A protein surface that mixes charged and greasy side chains poses a double problem. A binder has to cover the nonpolar parts closely enough to displace water, while giving each nearby charge either a partner or access to solvent. The site considered here, made of helices and adjoining loops on the UPF0235 protein CAGGBEG34_890002 from Candidatus Glomeribacter gigasporarum, is a surface of this kind.

The target sequence is: MQPGLFSPSTCWCQGLADGVQLCVYVQPNAKATETMGEFNGALKVRLNAPPVDGKANQALCAWLAERLGVPRHAVYLEAGHNRRYKKIRITAAGLDAKAVRVALSGNASSVY

The binder is a nanobody, whose loops CDR1, CDR2 and CDR3 sit on a supporting framework. It starts as: EVQLVESGGGLVQAGGSLRLSCVASGISLIGHANAWYRQPPGNERDWVATIRNDEIAYADSVKGRFTVSRDNAKNTLYLQMNSLEPEDTATYYCWDIDNPIWGQGTLVTVSS

Backbone model:
Amino acid sequence: MQPGLFSPSTCWCQGLADGVQLCVYVQPNAKATETMGEFNGALKVRLNAPPVDGKANQALCAWLAERLGVPRHAVYLEAGHNRRYKKIRITAAGLDAKAVRVALSGNASSVY
Amino acid sequence: EVQLVESGGGLVQAGGSLRLSCVASGISLIGHANAWYRQPPGNERDWVATIRNDEIAYADSVKGRFTVSRDNAKNTLYLQMNSLEPEDTATYYCWDIDNPIWGQGTLVTVSS
């Protein structure tokens, strides 16, 4: 009984007119950056960066840009600069919520 | 030594078809998200399509003309390109989102 289901996995990635908005829950100080599936309506990301907000935020946005194959400037933190729950805006032509969900919703690992 | 090797590119007339292959070695693609990108001459890389398991997303410019698929037994990613246009001229790259490495690319030239 693990269909992963208090809510549909797509609520962390919402389509906008000019891109997508992600809700991300960040755990800093990981050995490697990886997605960990949905956590409380957000995409949980273990992040290989120190918990200093500026560095963690920069590392998260750079990692997302690399993973999604979009320019770094297309990915920016919209809210949550000093919080673990973050809103990320990705503004790129042609990119929709399905593309982002397909790219990022895998390897649901419980590795700490 | 993880490698992605693209093949199947070539010269084709507008309206024609090509099938690209990307063979992975040193890793298994099972469960991974993979993508095709293309780089037109003198331009940046553009996203083309992303696949994870049976979920697939396409860039608007290729929807209805391109089909991505994966053969897990052959550890191979495919891109079927139909109704090719001169604007599809580019070097095509495959990409493993969950183990980010680039292949060498395969050149597709579409003549009008």

Residues are numbered sequentially along each chain, not by an antibody scheme. All structures and binding effects described here are computed, not measured. Each mutant is made from, and compared with, the best design so far, called the parent.

## Mutant 1: positions 97 and 100

Two mutations fall in the binder's CDR3: isoleucine 97 to proline and proline 100 to arginine. The starting design has no reliable placement on the target, so what the old residues touch is unknown. The mutant's affinity is estimated to be lower than the parent's.

Its placement is also uncertain. Proline restricts the backbone, so moving one may reshape the loop, but this pair alone cannot show which mutation is responsible.

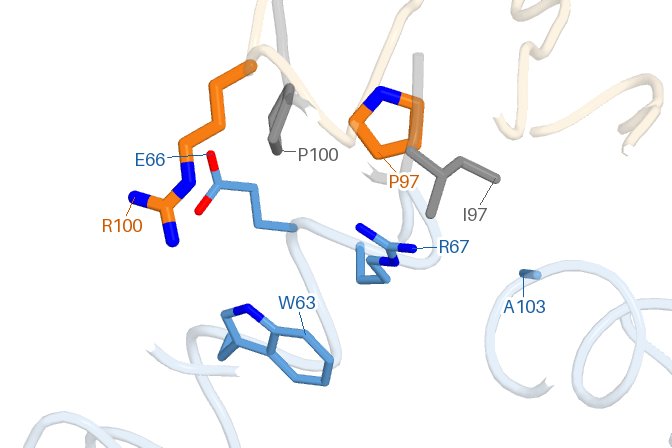
Isoleucine 97 to proline and proline 100 to arginine, with old side chains in gray, new ones in orange and target Trp63, Glu66, Arg67 and Ala103 in blue. These views use one predicted model apiece and draw its polar contacts as dashes; the discussion ignores those that don't recur across predictions.

## Mutant 2: position 55

In CDR2, glutamate 55 to valine replaces an acid with no known partner by a small, branched hydrocarbon. Given this mutation, the binder will likely bind the target worse.

No trustworthy model of the complex emerges, so contacts cannot explain the loss, and Glu55 stays.

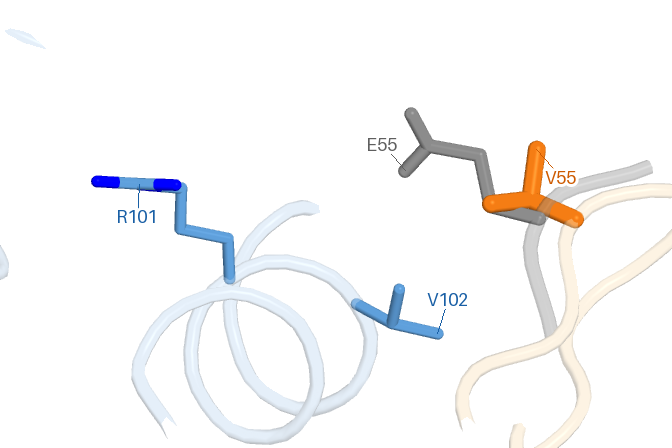
Glutamate 55 to valine, with target Arg101 and Val102.

## Mutant 3: positions 95 and 97

Tryptophan 95 to aspartate and isoleucine 97 to aspartate exchange two hydrophobic CDR3 residues, their contacts undefined, for short acids. Modeling suggests that the binder loses affinity.

The binding mode remains unresolved. Losing nonpolar surface and placing like charges close together could both be costly, though that is an inference from general chemistry.

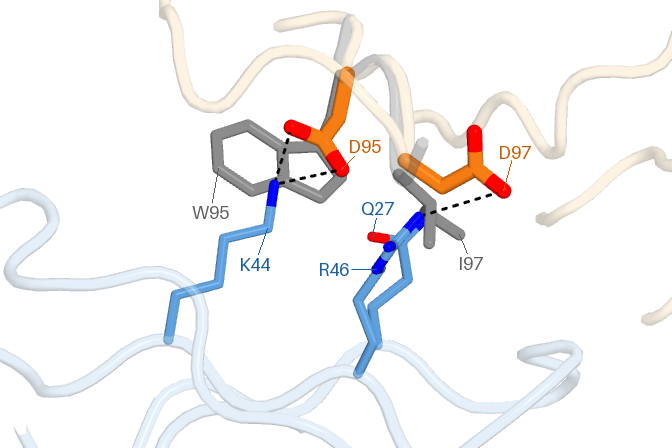
Tryptophan 95 to aspartate and isoleucine 97 to aspartate, with the parent laid onto the mutant's pose and target Gln27, Lys44 and Arg46 drawn.

## Mutant 4: position 32

Histidine 32 to tyrosine puts a larger ring in CDR1, where the old residue has no established contact. With this mutation, predicted binding to the target gets worse.

The mutant cannot be placed with confidence either, which leaves the cause open. The parent keeps His32.

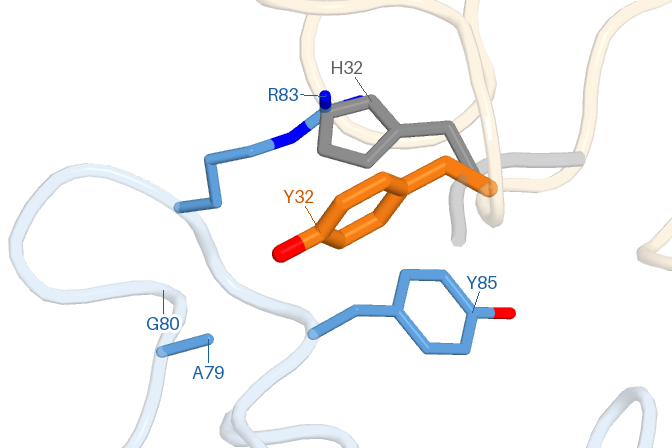
Histidine 32 to tyrosine, with the parent laid onto the mutant's pose and target Ala79, Gly80, Arg83 and Tyr85 drawn.

## Mutant 5: position 100

Proline 100 to arginine now comes alone, replacing a rigid CDR3 residue of unknown contacts with a flexible, positive one. In this mutant, recognition of the target is predicted to be poorer than in the parent.

No dependable partner can be assigned to Arg100. Perhaps the loop gives up rigidity and, in this background, gets nothing in return.

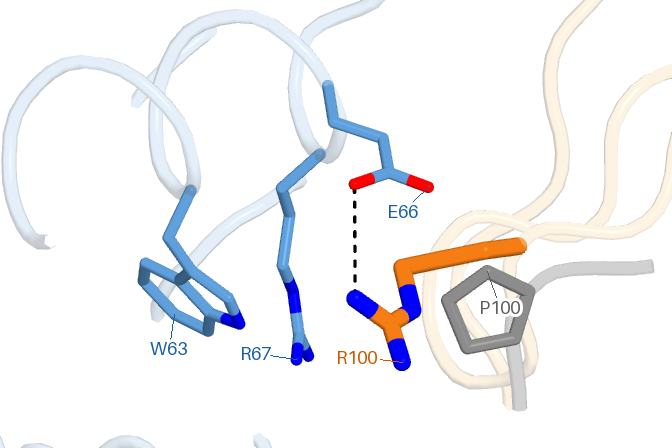
Proline 100 to arginine, with target Trp63, Glu66 and Arg67.

## Mutant 6: position 97

The other half of the first pair is isoleucine 97 to proline, again with no known contacts for the old residue. This mutation makes computed binding weaker.

The complex is still ill defined, but proline's fixed ring and lack of a backbone NH may suit this position poorly. The starting design remains the parent.

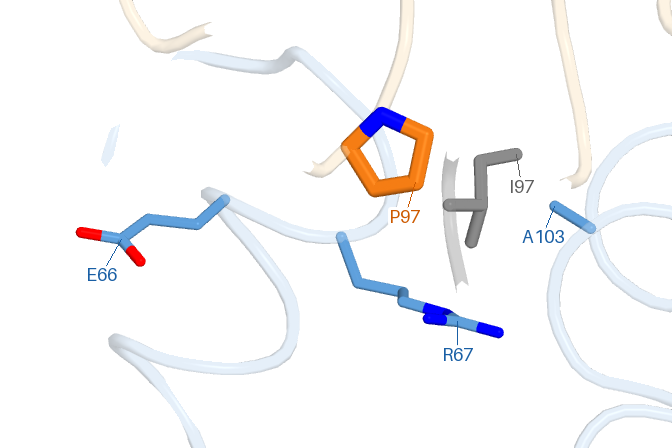
Isoleucine 97 to proline, with target Glu66, Arg67 and Ala103.

## Mutant 7: positions 50 and 97

Threonine 50 to isoleucine makes CDR2 greasier, while isoleucine 97 to histidine gives CDR3 a polar ring. Neither old residue has an assignable partner. The mutant's affinity is estimated to be far higher than the parent's.

The binder now takes a well-defined pose. Its Ile50 rests against target Ala99, Val102 and Ala103, a nonpolar helix face suited to a hydrocarbon side chain. Binder His97 lies against target Leu68 and Ala103. Its backbone hydrogen-bonds to target Arg67, and its ring to that arginine's backbone.

Hydrophobic packing plausibly supplies adhesion while the directional hydrogen bonds set the orientation, but the credit cannot be divided between the mutations. Both are carried forward in the new parent.

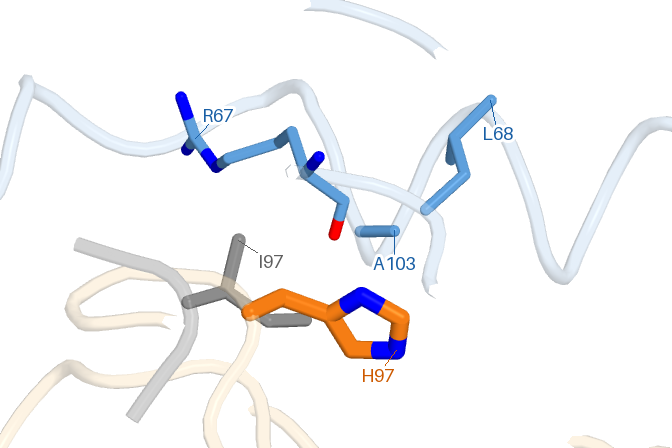
Isoleucine 97 to histidine, with target Arg67, Leu68 and Ala103.

## Mutant 8: positions 52 and 98

Arginine 52 to tyrosine in CDR2 is paired with aspartate 98 to histidine in CDR3. Binder Arg52 hydrogen-bonds to the backbone of target Val102 and Ala103, although it sits near the like charge of target Arg67. Binder Asp98 forms a salt bridge with that same Arg67. With these mutations, the binder will likely bind far worse.

The pose becomes uncertain. Any relief of repulsion seems outweighed by removing the hydrogen-bonding arginine, the salt-bridging acid, or both.

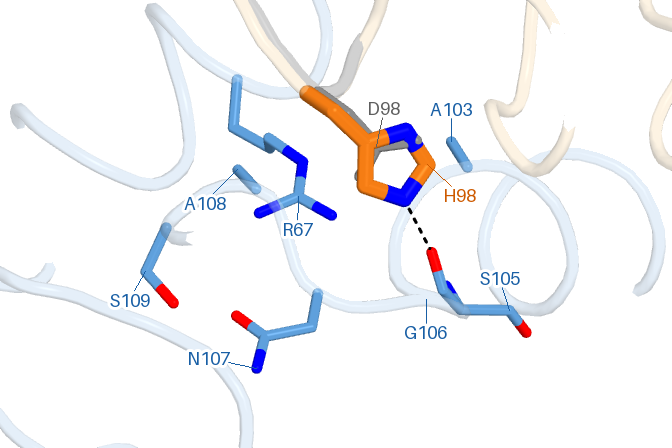
Aspartate 98 to histidine, with target residues including Arg67, Ala103, Ser105 and Asn107.

## Mutant 9: position 32

Histidine 32 to tyrosine is tried on the current parent, in which His32 makes no lasting contact with the target. Modeling suggests a large loss of affinity.

The binder no longer has a reliable placement. Direct contacts do not explain this; the larger ring may disturb the binder's own loops.

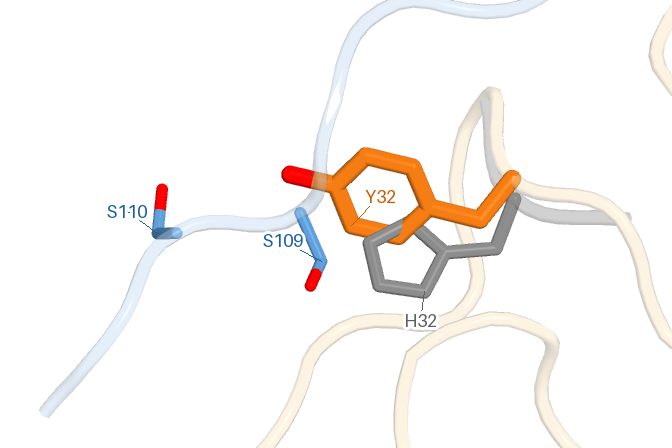
Histidine 32 to tyrosine, with the mutant laid onto the parent's pose and target Ser109 and Ser110 drawn.

## Mutant 10: position 58

Tyrosine 58 to glutamate puts an acid at a CDR2 position that has no consistent target partner. Here, predicted binding stays about where it was.

Glu58 finds no partner either, which probably explains the tolerance. Elsewhere, binder Pro100 settles against target Arg67 without evident benefit. The mutation is not kept.

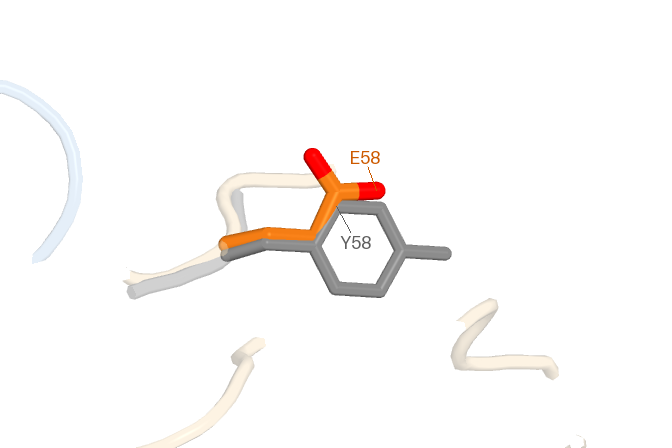
Tyrosine 58 to glutamate, with no target residue near enough to draw.

## Mutant 11: position 100

Proline 100 to arginine is now made in the parent carrying Ile50 and His97, where Pro100 only grazes target Glu66 and Arg67. In this mutant, recognition of the target is predicted to improve over the parent.

Arg100 lies along both residues and forms a salt bridge with Glu66. Binder Trp47 also gains contact with target Asp96, and binder Trp95 with target Leu68. The same mutation is unfavorable in the starting design, so arginine probably pays only when the rest of the interface holds it near the acid. This mutant becomes the parent.

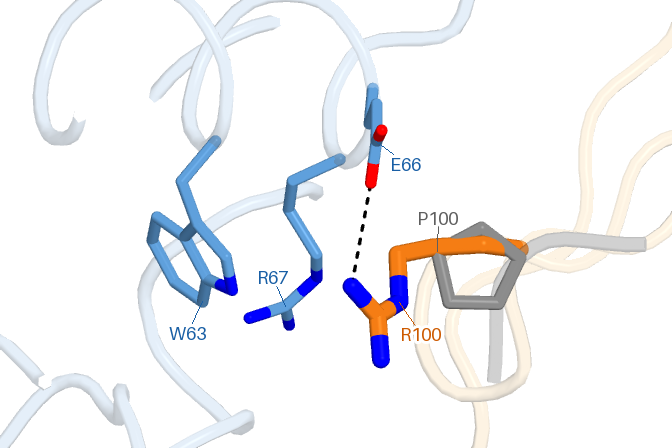
Proline 100 to arginine, with target Trp63, Glu66 and Arg67.

## Mutant 12: positions 32 and 56

Histidine 32 to tyrosine accompanies isoleucine 56 to threonine in CDR2. His32 has no steady partner, while the backbone of Ile56 hydrogen-bonds to target Lys98. Together, the mutations make computed binding much weaker.

Thr56 keeps the backbone bond, and Tyr32 does not engage the target. Binder Ala57 gains contact with target Ala99, but the tryptophan contacts acquired in mutant 11 disappear. Tyr32 is a suspect given its effect alone, though a cost from Thr56 cannot be excluded.

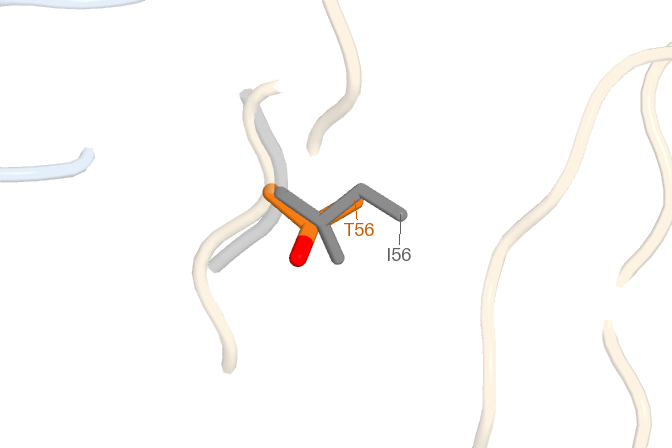
Isoleucine 56 to threonine, with no target residue near enough to draw.

## Mutant 13: position 98

Aspartate 98 to lysine reverses the charge of the CDR3 residue that pairs with target Arg67. The mutant's affinity is estimated to be far lower than the parent's.

No dependable pose remains. Lysine presumably turns an attraction into a repulsion. The result fits mutant 8, which also lacks this acid, and argues for keeping Asp98.

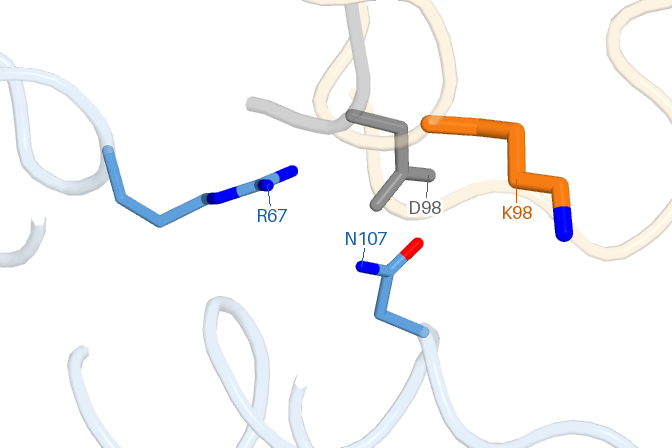
Aspartate 98 to lysine, with target Arg67 and Asn107.

## Mutant 14: positions 32 and 55

Histidine 32 to tyrosine is combined with glutamate 55 to valine. Of the old residues, only Glu55 has a steady contact, against target Val102. Given this pair, the binder will likely bind far worse.

The shorter Val55 only brushes Val102, and Tyr32 has no stable partner. A greasier residue need not pack better if it lacks reach, although Tyr32 could account for much of the loss.

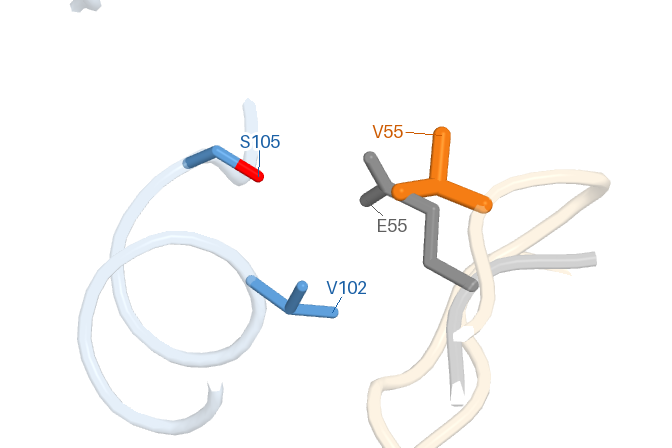
Glutamate 55 to valine, with target Val102 and Ser105.

## Mutant 15: positions 30 and 32

Isoleucine 30 to aspartate and histidine 32 to tyrosine both alter CDR1 residues without persistent target contacts. Modeling suggests that the binder loses much of its affinity.

Neither new residue engages the target. Binder Trp95 loses contact with target Leu68, while binder Ala57 meets target Ala99. These shifts hint at an indirect effect but do not explain its size.

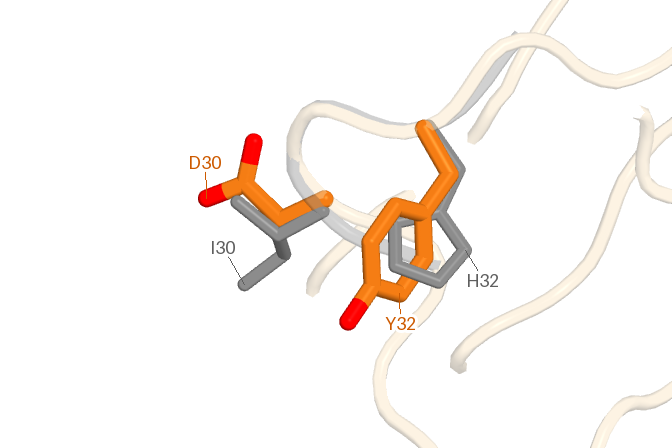
Isoleucine 30 to aspartate and histidine 32 to tyrosine, with no target residue near enough to draw.

## Mutant 16: positions 32 and 97

Histidine 32 to tyrosine joins histidine 97 to proline. His32 has no regular partner, whereas His97 hydrogen-bonds with target Arg67 and touches target Leu68 and Ala103. With this pair, predicted binding gets far worse.

The placement is no longer reliable. Proline has neither histidine's ring nor a backbone NH, so it is unlikely to reproduce those interactions, but its effect cannot be separated from that of Tyr32. Neither mutation is kept.

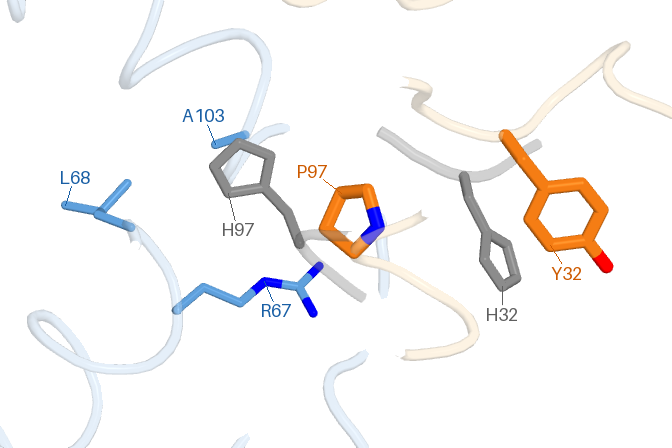
Histidine 97 to proline and histidine 32 to tyrosine, with target Arg67, Leu68 and Ala103.

## What the predictions favor

The best design is mutant 11, which carries threonine 50 to isoleucine, isoleucine 97 to histidine and proline 100 to arginine. It has a confidently modeled interface and is predicted to bind far better than the starting design.

Its sequence is: EVQLVESGGGLVQAGGSLRLSCVASGISLIGHANAWYRQPPGNERDWVAIIRNDEIAYADSVKGRFTVSRDNAKNTLYLQMNSLEPEDTATYYCWDHDNRIWGQGTLVTVSS

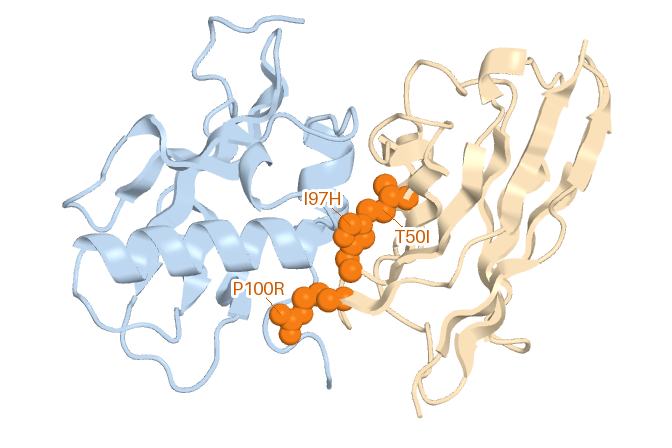
The final complex, with the target in pale blue, the binder in pale orange and the side chains that differ from the start as orange spheres.

The predictions favor nonpolar packing on the target's Ala99, Val102 and Ala103, supplied by binder Ile50, with Arg52 bonding to the helix backbone and Glu55 reaching Val102. Across target Glu66, Arg67 and Leu68, they favor a CDR3 with a hydrogen-bonding ring at 97, an acid at 98 and, once Ile50 and His97 are present, a long basic side chain at 100. Ile50 and His97 are supported only as a pair.

Aromatic residues complete the modeled interface, though none of these is tested alone. Binder Tyr37 bonds to the backbone of target Leu68, binder Trp47 covers the target loop around Ala93 and Leu95, and binder Trp95 and Trp102 meet target Gly69.

Binder position 58 appears to tolerate an acid. The predictions disfavor a positive charge at 98, proline at 97, valine at 55, paired acids at 95 and 97, and tyrosine at 32, which accompanies weaker computed binding wherever it is tried, even though that position shows no steady contact with the target.